Designing a nanobody against a Clostridium dimeric dUTPase

The target, a dimeric dUTPase of the all-alpha-NTP-PPase (MazG) superfamily: MHIAKLFEIESKSDNKLFIDNSLSEYKIIARKHVQLHIALSDLASETKCYQYWIGKQKKLNADAILDKYIYCLKHIISLGLYNSYNDIDEIEIEPSEYCLSDQFLNLYIDINDLVISPSKDHFITLIEDYLSLGISLGFTEELITDSFSNCKKQLAL

The starting nanobody, numbered sequentially along the chain: EVQLVESGGGLVQPGGSLRLSCTASGMTGRPVIMGWYRQAPGNQRELAATILAPDVTNYADSVKGRFTISRDKNTVYLQMNSLKPEDTAVYYCHLEYYTATEGLLQYWGQGTQVTVSS

This is the structural model for those sequences.
């Protein structure tokens, strides 16, 4: 997948929020990571992968899953731009052998690794695992790229 | 063009078992959600089971514990155990499939008859 296109699309977004200038750079980065956890958790919630009990019928909504997937991807790409990890051209996407709940657990680990030890290598691991999740959800590279281009949600970058 | 091929329906006695299968073809990607719906005579079509992933399945209350849905790529299965006369219906394979050009599309099989009677 040509990840450089996603960086270009996000870098040209005009829908930026005003940043609270009383916050230090460290506090801004911390809040960006909190937003990323929330966005990933919103996606996990739409998949219902957390339900370990027998309960009432749950309805899956593929449109909501795609919307949450793309919103979280925008946060990942925006974080990459903010930290200057955007010199990545292409990523090979491999299907995951894990079930969805294990993939989400690994993604939470990837986000926390990036918090504890900021690096381009940890960012690449995060985005590789996140794109593999997209394949597991039945999203093609074409669909992800087109949906990313058409998303109008505002991010605070 | 997307095609759904269903098999495994038939006549069975109460307490018996059947295994439905449905294979989807003619797609450029994978279905997001696959499932089985059923329609008894004079009733509306209702969900029996859906699957997003091996660890994400959904069942109607009337079939929980008796039916098991599973998926292998573009093929969805419904293992139906402890069948009751109330399970008599036409069972339709269903999938939700995204394309970049057309968005979310839904496809239905032709249906397979399941009859549970003594």
């Amino acid at each position: 997948m040509h990840i450089a296109k996603l960086f270009e699309i996000e870098s040209k977004s005009d829908n930026k929020l005003f940043i609270d200038n009383s916050l230090s750079e460290y506090k801004i980065i911390a809040r960006k990571h909190v937003q990323l956890h929330i966005a990933l958790s919103d996606l996990a919630s739409e998949t219902k992968c957390y339900q370990y009990w027998i309960g009432k019928q749950k309805k899956l909504n593929a449109d909501a899953i795609l919307d949450k997937y793309i919103y979280c991807l925008k946060h990942i790409i925006s974080l990459g731009l903010y930290n200057s990890y955007n010199d990545i051209d292409e990523i090979e996407i491999e299907p995951s052998e894990y079930c969805l709940s294990d993939q989400f657990l690994n993604l939470y680990i990837d986000i926390n690794d990036l918090v504890i030890s900021p690096s381009k290598d940890h960012f690449i691991t995060l985005i590789e695992d996140y794109l593999s999740l997209g394949i597991s959800l039945g999203f093609t590279e074409e669909l992800i790229t087109d949906s990313f281009s058409n998303c109008k949600k505002q991010l605070a970058l | 063009e997307v095609q759904l091929v269903e098999s495994g329906g038939g006549l069975v006695q109460p307490g018996g078992s059947l295994r439905l299968s449905c294979t989807a073809s003619g797609m450029t990607g994978r279905p997001v959600i696959m499932g089985w719906y059923r329609q008894a005579p004079g009733n509306q079509r209702e969900l029996a089971a859906t699957i997003l992933a091996p660890d994400v399945t959904n069942y109607a209350d009337s079939v929980k514990g008796r039916f098991t849905i599973s998926r292998d790529k573009n093929t969805v299965y419904l293992q139906m155990n402890s069948l009751k006369p109330e399970d008599t219906a036409v069972y339709y394979c269903h999938l939700e499939y995204y394309t970049a050009t057309e968005g979310l599309l839904q496809y239905w099989g032709q249906g397979t008859q399941v009859t549970v009677s003594s």

All structures and binding effects here are computed, not measured.

How would you categorise the first round, Y98F/A100L in the binder's CDR3: affinity-enhancing, affinity-reducing or affinity-neutral?

Prediction: affinity-enhancing, and this variant becomes the reference, the design to beat. Phe98 gives up tyrosine's hydrogen bond to target Asp63, stays against Ala62, Asp63, Leu66 and Leu143, and adds Phe139. Binder Leu100 reaches target Leu143 as well as Glu142 and Asp146. Both mutations add nonpolar contact, but this round cannot separate their effects.

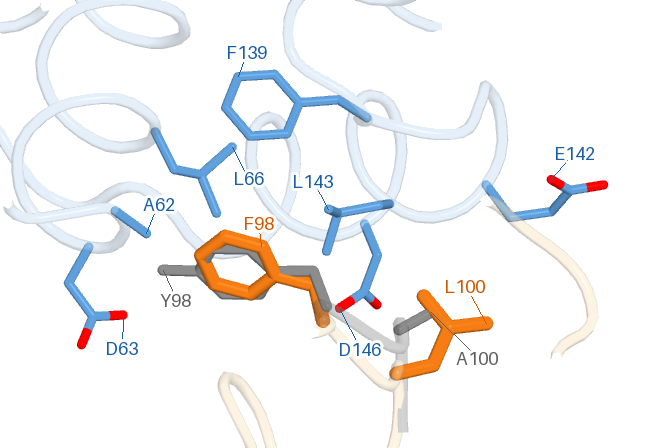
Y98F/A100L, with old side chains in gray, new ones in orange, and target Ala62, Asp63, Leu66, Phe139, Glu142, Leu143 and Asp146 in blue. The close-ups each come from a single predicted structure, whose polar contacts are dashed; a bond that most other predictions lack is treated as absent in the text.

Could you tell me whether T57P, in CDR2, improves the modelled affinity?

Prediction: yes, affinity improves, and the reference now carries Pro57 too. Thr57 has no stable contact in the previous reference, whereas the backbone of Pro57 hydrogen-bonds to target Lys58. Nearby, binder Leu52, Ala53 and Pro54 rearrange their contacts. Proline restricts the backbone, so it may hold this stretch in a shape that suits the target.

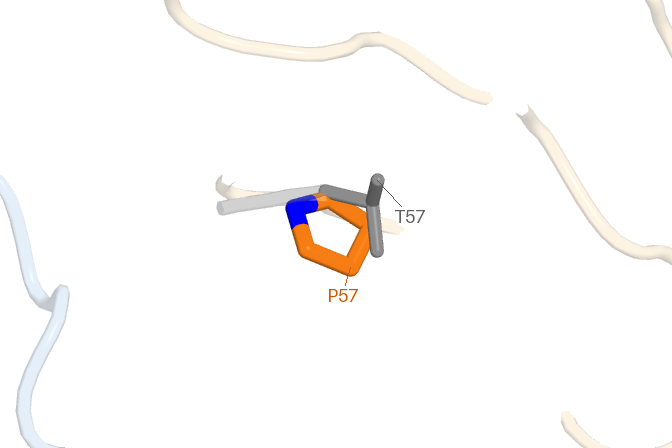
T57P, with no target residue near enough to be drawn.

What is your call on T99N in CDR3: keep, cut or indifferent?

Prediction: cut; binding worsens sharply. Thr99 only grazes target Leu143, and Asn99 makes no lasting contact. Binder Pro54 also leaves target Leu100 and Ser136. So light a touch hardly explains the loss, though the branched threonine may help shape its loop.

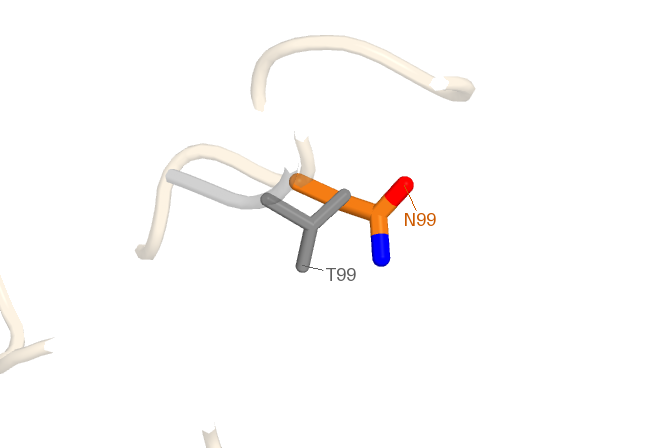
T99N, with no target residue within drawing range.

True or false: the F98L/L100R variant and the reference are expected to bind about equally?

Prediction: false; the variant binds far worse. Leu98 keeps the nonpolar partners of Phe98 but loses target Asp63. Arg100 forms a salt bridge with target Asp146 and lets go of Leu143. The new charge pair evidently does not make up for what is lost, although neither mutation can be blamed alone.

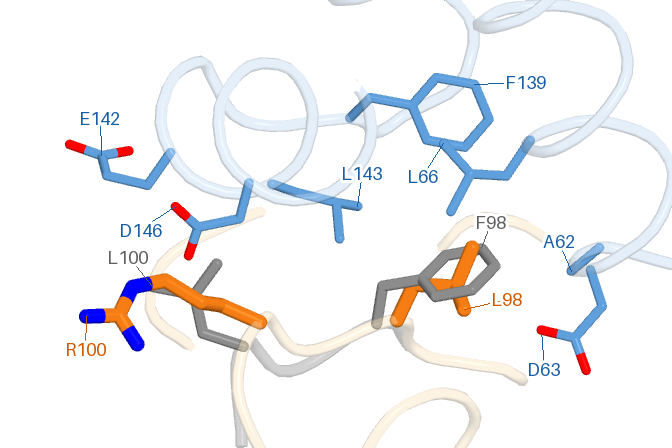
F98L/L100R beside target Ala62, Asp63, Leu66, Phe139, Glu142, Leu143 and Asp146.

Will the target be bound less tightly in the model after V32M, in CDR1?

Prediction: yes, less tightly. Like valine, Met32 lies against target Ala62 and Phe139, and it also reaches Ile65. However, binder Asn58 stops packing against target Lys58, and binder Asp61 loses its hydrogen bond to the backbone of Gln57. The longer side chain may gain its contact by nudging the rest of the binder out of place.

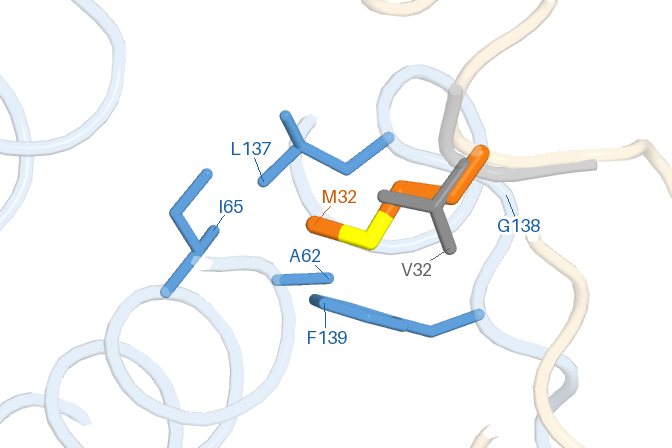
V32M among target Ala62, Ile65, Leu137, Gly138 and Phe139.

In short, what is the expected effect of P57K on binding?

Prediction: it diminishes binding. The backbone hydrogen bond to target Lys58 disappears, Lys57 finds no stable partner, and the CDR2 contacts that arrived with proline are undone. Threonine and lysine both trail proline here, which supports the idea that backbone shape is what counts.

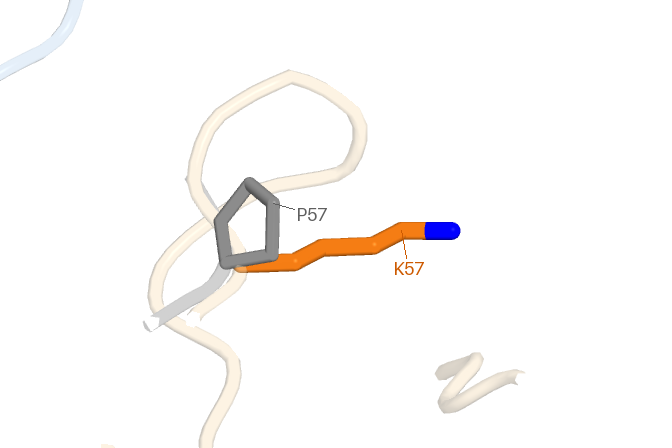
P57K, with no target residue close enough to appear.

Is the binder mutation L100K affinity-enhancing, affinity-reducing or affinity-neutral?

Prediction: affinity-reducing. Lys100 makes a salt bridge with target Glu142 but gives up leucine's contacts with Leu143 and Asp146. A positive charge looks natural beside these acidic residues, yet an exposed salt bridge competes with water and ties down a flexible side chain, so it may return little.

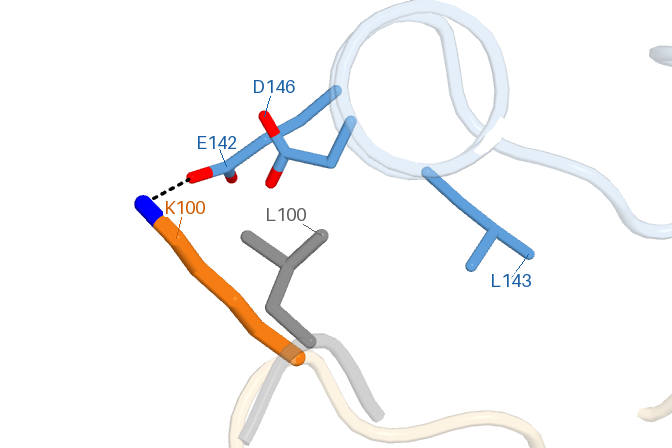
L100K next to target Glu142, Leu143 and Asp146.

Would you say that L104Y, in CDR3, improves the computed affinity?

Prediction: no, affinity drops steeply. Tyr104 meets the same target residues as leucine, Ala62 and Asp63, so the bigger ring gains no partner. Across the interface, binder Ala53 loses target Leu137, and Pro54 loses target Leu100 and Ser136. The extra bulk perhaps shifts how the whole nanobody sits.

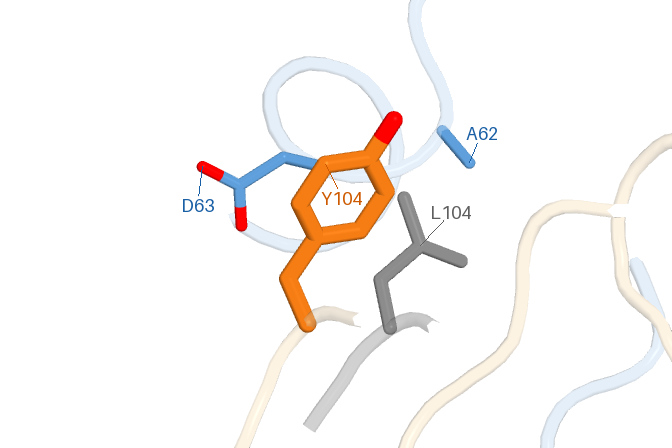
L104Y against target Ala62 and Asp63.

Keep, cut or indifferent: where does F98Q belong?

Prediction: cut; binding worsens. Gln98 hydrogen-bonds to target Asp63, as the original tyrosine does, and still touches Phe139 and Leu143. It loses Ala62 and Leu66, however, and binder Leu100 slips off target Leu143. Covering this largely hydrophobic patch seems to be worth more than a polar link at its edge.

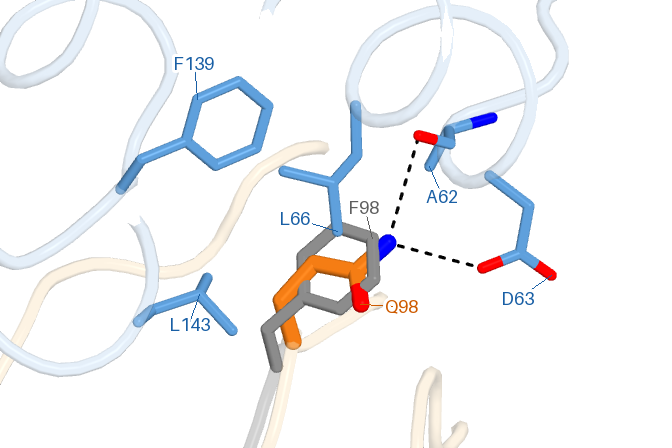
F98Q with target Ala62, Asp63, Leu66, Phe139 and Leu143.

Suppose the binder with L100F is said to match the reference in modelled affinity. Is that true or false?

Prediction: false; the variant binds far worse. Phe100 retains only target Glu142, dropping Leu143 and Asp146, and nothing changes elsewhere. A large, rigid ring probably fits poorly along this acidic stretch of target helix.

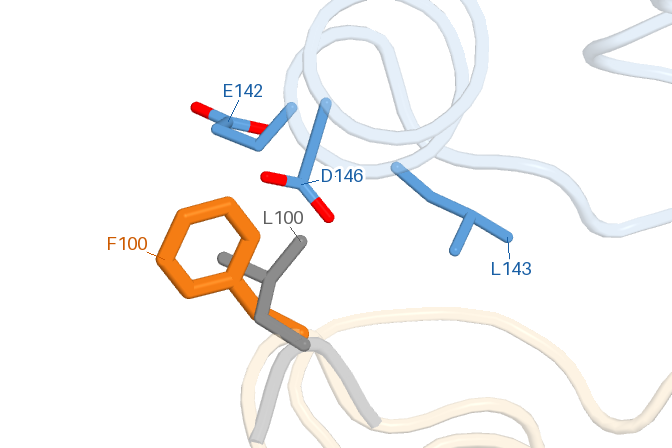
L100F alongside target Glu142, Leu143 and Asp146.

Should we expect the target to be held less tightly after P54R, in CDR2?

Prediction: yes, much less tightly. Pro54 nestles against target Leu100 and Ser136. With arginine, the model cannot place the binder reliably, so the new contacts are unknown. A long, charged side chain is plausibly a poor substitute for a compact ring in these mostly nonpolar surroundings.

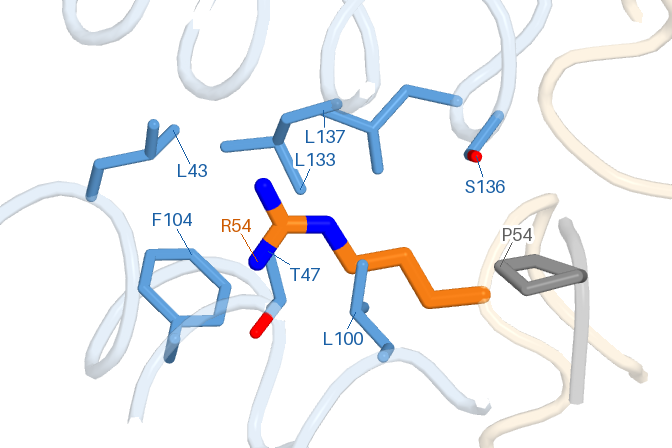
P54R laid onto the earlier design's pose, amid target Leu43, Thr47, Leu100, Phe104, Leu133, Ser136 and Leu137.

Briefly, what should R30K, in CDR1, do to predicted binding?

Prediction: it diminishes binding greatly. Arg30 just brushes target Gly138, and Lys30 brushes Gly138 and Thr140, with the charge unchanged. Several distant contacts shift, including the loss of binder Pro54 from target Leu100, but the local ones do not explain so large a drop.

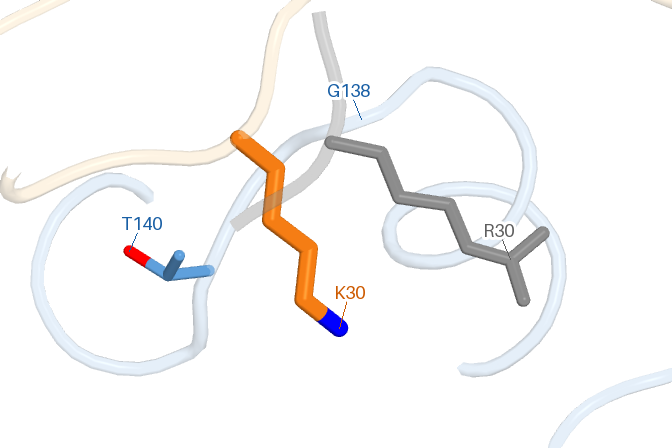
R30K near target Gly138 and Thr140.

Which category fits V56Q, in CDR2: affinity-enhancing, affinity-reducing or affinity-neutral?

Prediction: strongly affinity-reducing. Gln56 touches target Cys49 and Leu100 just as valine does, but brings a polar amide to these nonpolar side chains, which is probably costly. The binder's framework residues Leu47 and Asp61 also lose their hold on target Gln57.

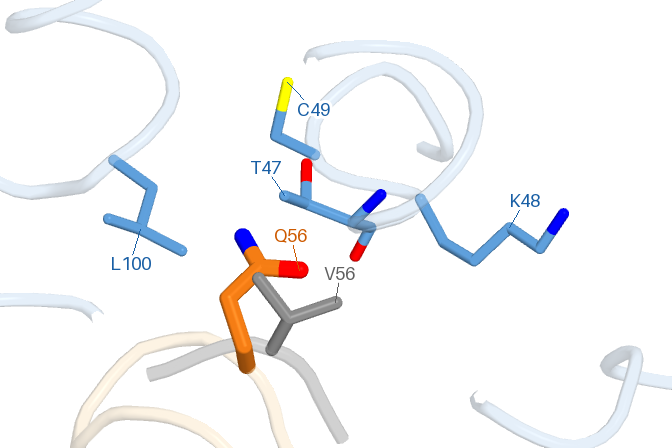
V56Q among target Thr47, Lys48, Cys49 and Leu100.

May I ask whether D55E, also in CDR2, improves the modelled affinity?

Prediction: no, affinity falls a long way. Glu55 preserves aspartate's contact with target Cys99 and its hydrogen bond to the backbone of target Leu100, and now packs against that leucine too. Binder Pro54 loses the same leucine, while Ala53 trades target Leu137 for it. Keeping the hydrogen bond with a longer side chain may push the loop out of position.

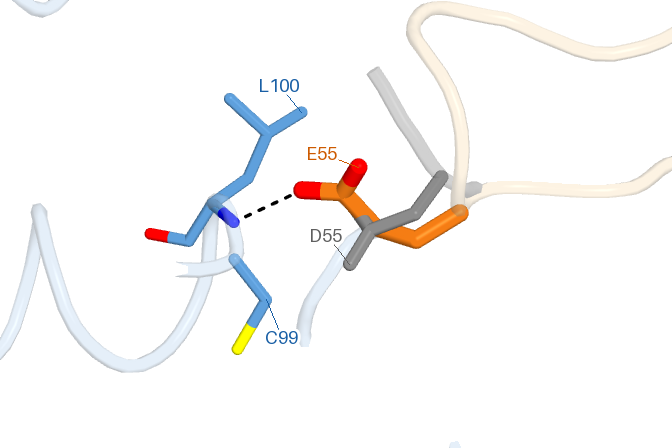
D55E beside target Cys99 and Leu100.

What would you do with the binder mutation L100A: keep, cut or stay indifferent?

Prediction: keep; binding improves, and this variant becomes the reference. Ala100 touches only target Glu142, giving up Leu143 and Asp146, while binder Arg30 now rests against target Ser136 and hydrogen-bonds to its backbone. A small side chain may let the nanobody settle better. Since this restores the starting alanine, the first round's gain probably comes from Y98F, although that mutation is never tried alone on the starting design.

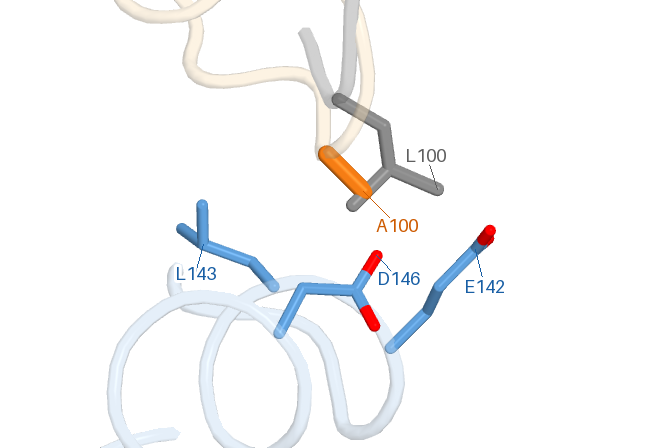
L100A with target Glu142, Leu143 and Asp146.

The best design overall therefore carries T57P/Y98F. It is predicted to bind far better than the start, and its modelled interface is a confident one.

Its sequence: EVQLVESGGGLVQPGGSLRLSCTASGMTGRPVIMGWYRQAPGNQRELAATILAPDVPNYADSVKGRFTISRDKNTVYLQMNSLKPEDTAVYYCHLEYFTATEGLLQYWGQGTQVTVSS

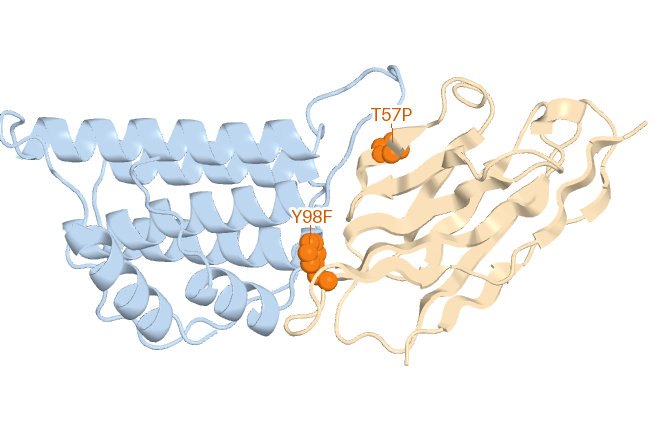
The whole final complex, with the target in pale blue, the binder in pale orange and the side chains that differ from the start as orange spheres.

So what does this target want from a binder? In CDR3, the predictions favor a nonpolar aromatic ring at position 98, covering target Ala62, Leu66, Phe139 and Leu143. Around it they favor modest side chains: Thr99, Ala100 facing target Glu142, and Leu104 over target Ala62 and Asp63.

In CDR2, they favor compact residues that preserve the loop's shape. Pro54 and Val56 flank target Leu100, the short Asp55 hydrogen-bonds to that residue's backbone, and Pro57 presents its own backbone to target Lys58. In CDR1, they prefer the small Val32 against target Ala62, and arginine over lysine at position 30, near target Ser136 and Gly138.

The predictions argue against extra bulk at binder positions 32, 100 and 104, against polar or charged replacements at 54, 56 and 98, and against chasing salt bridges with target Glu142 and Asp146. Even conservative swaps such as D55E and R30K are predicted to be costly, and an added contact is no guarantee of a better design.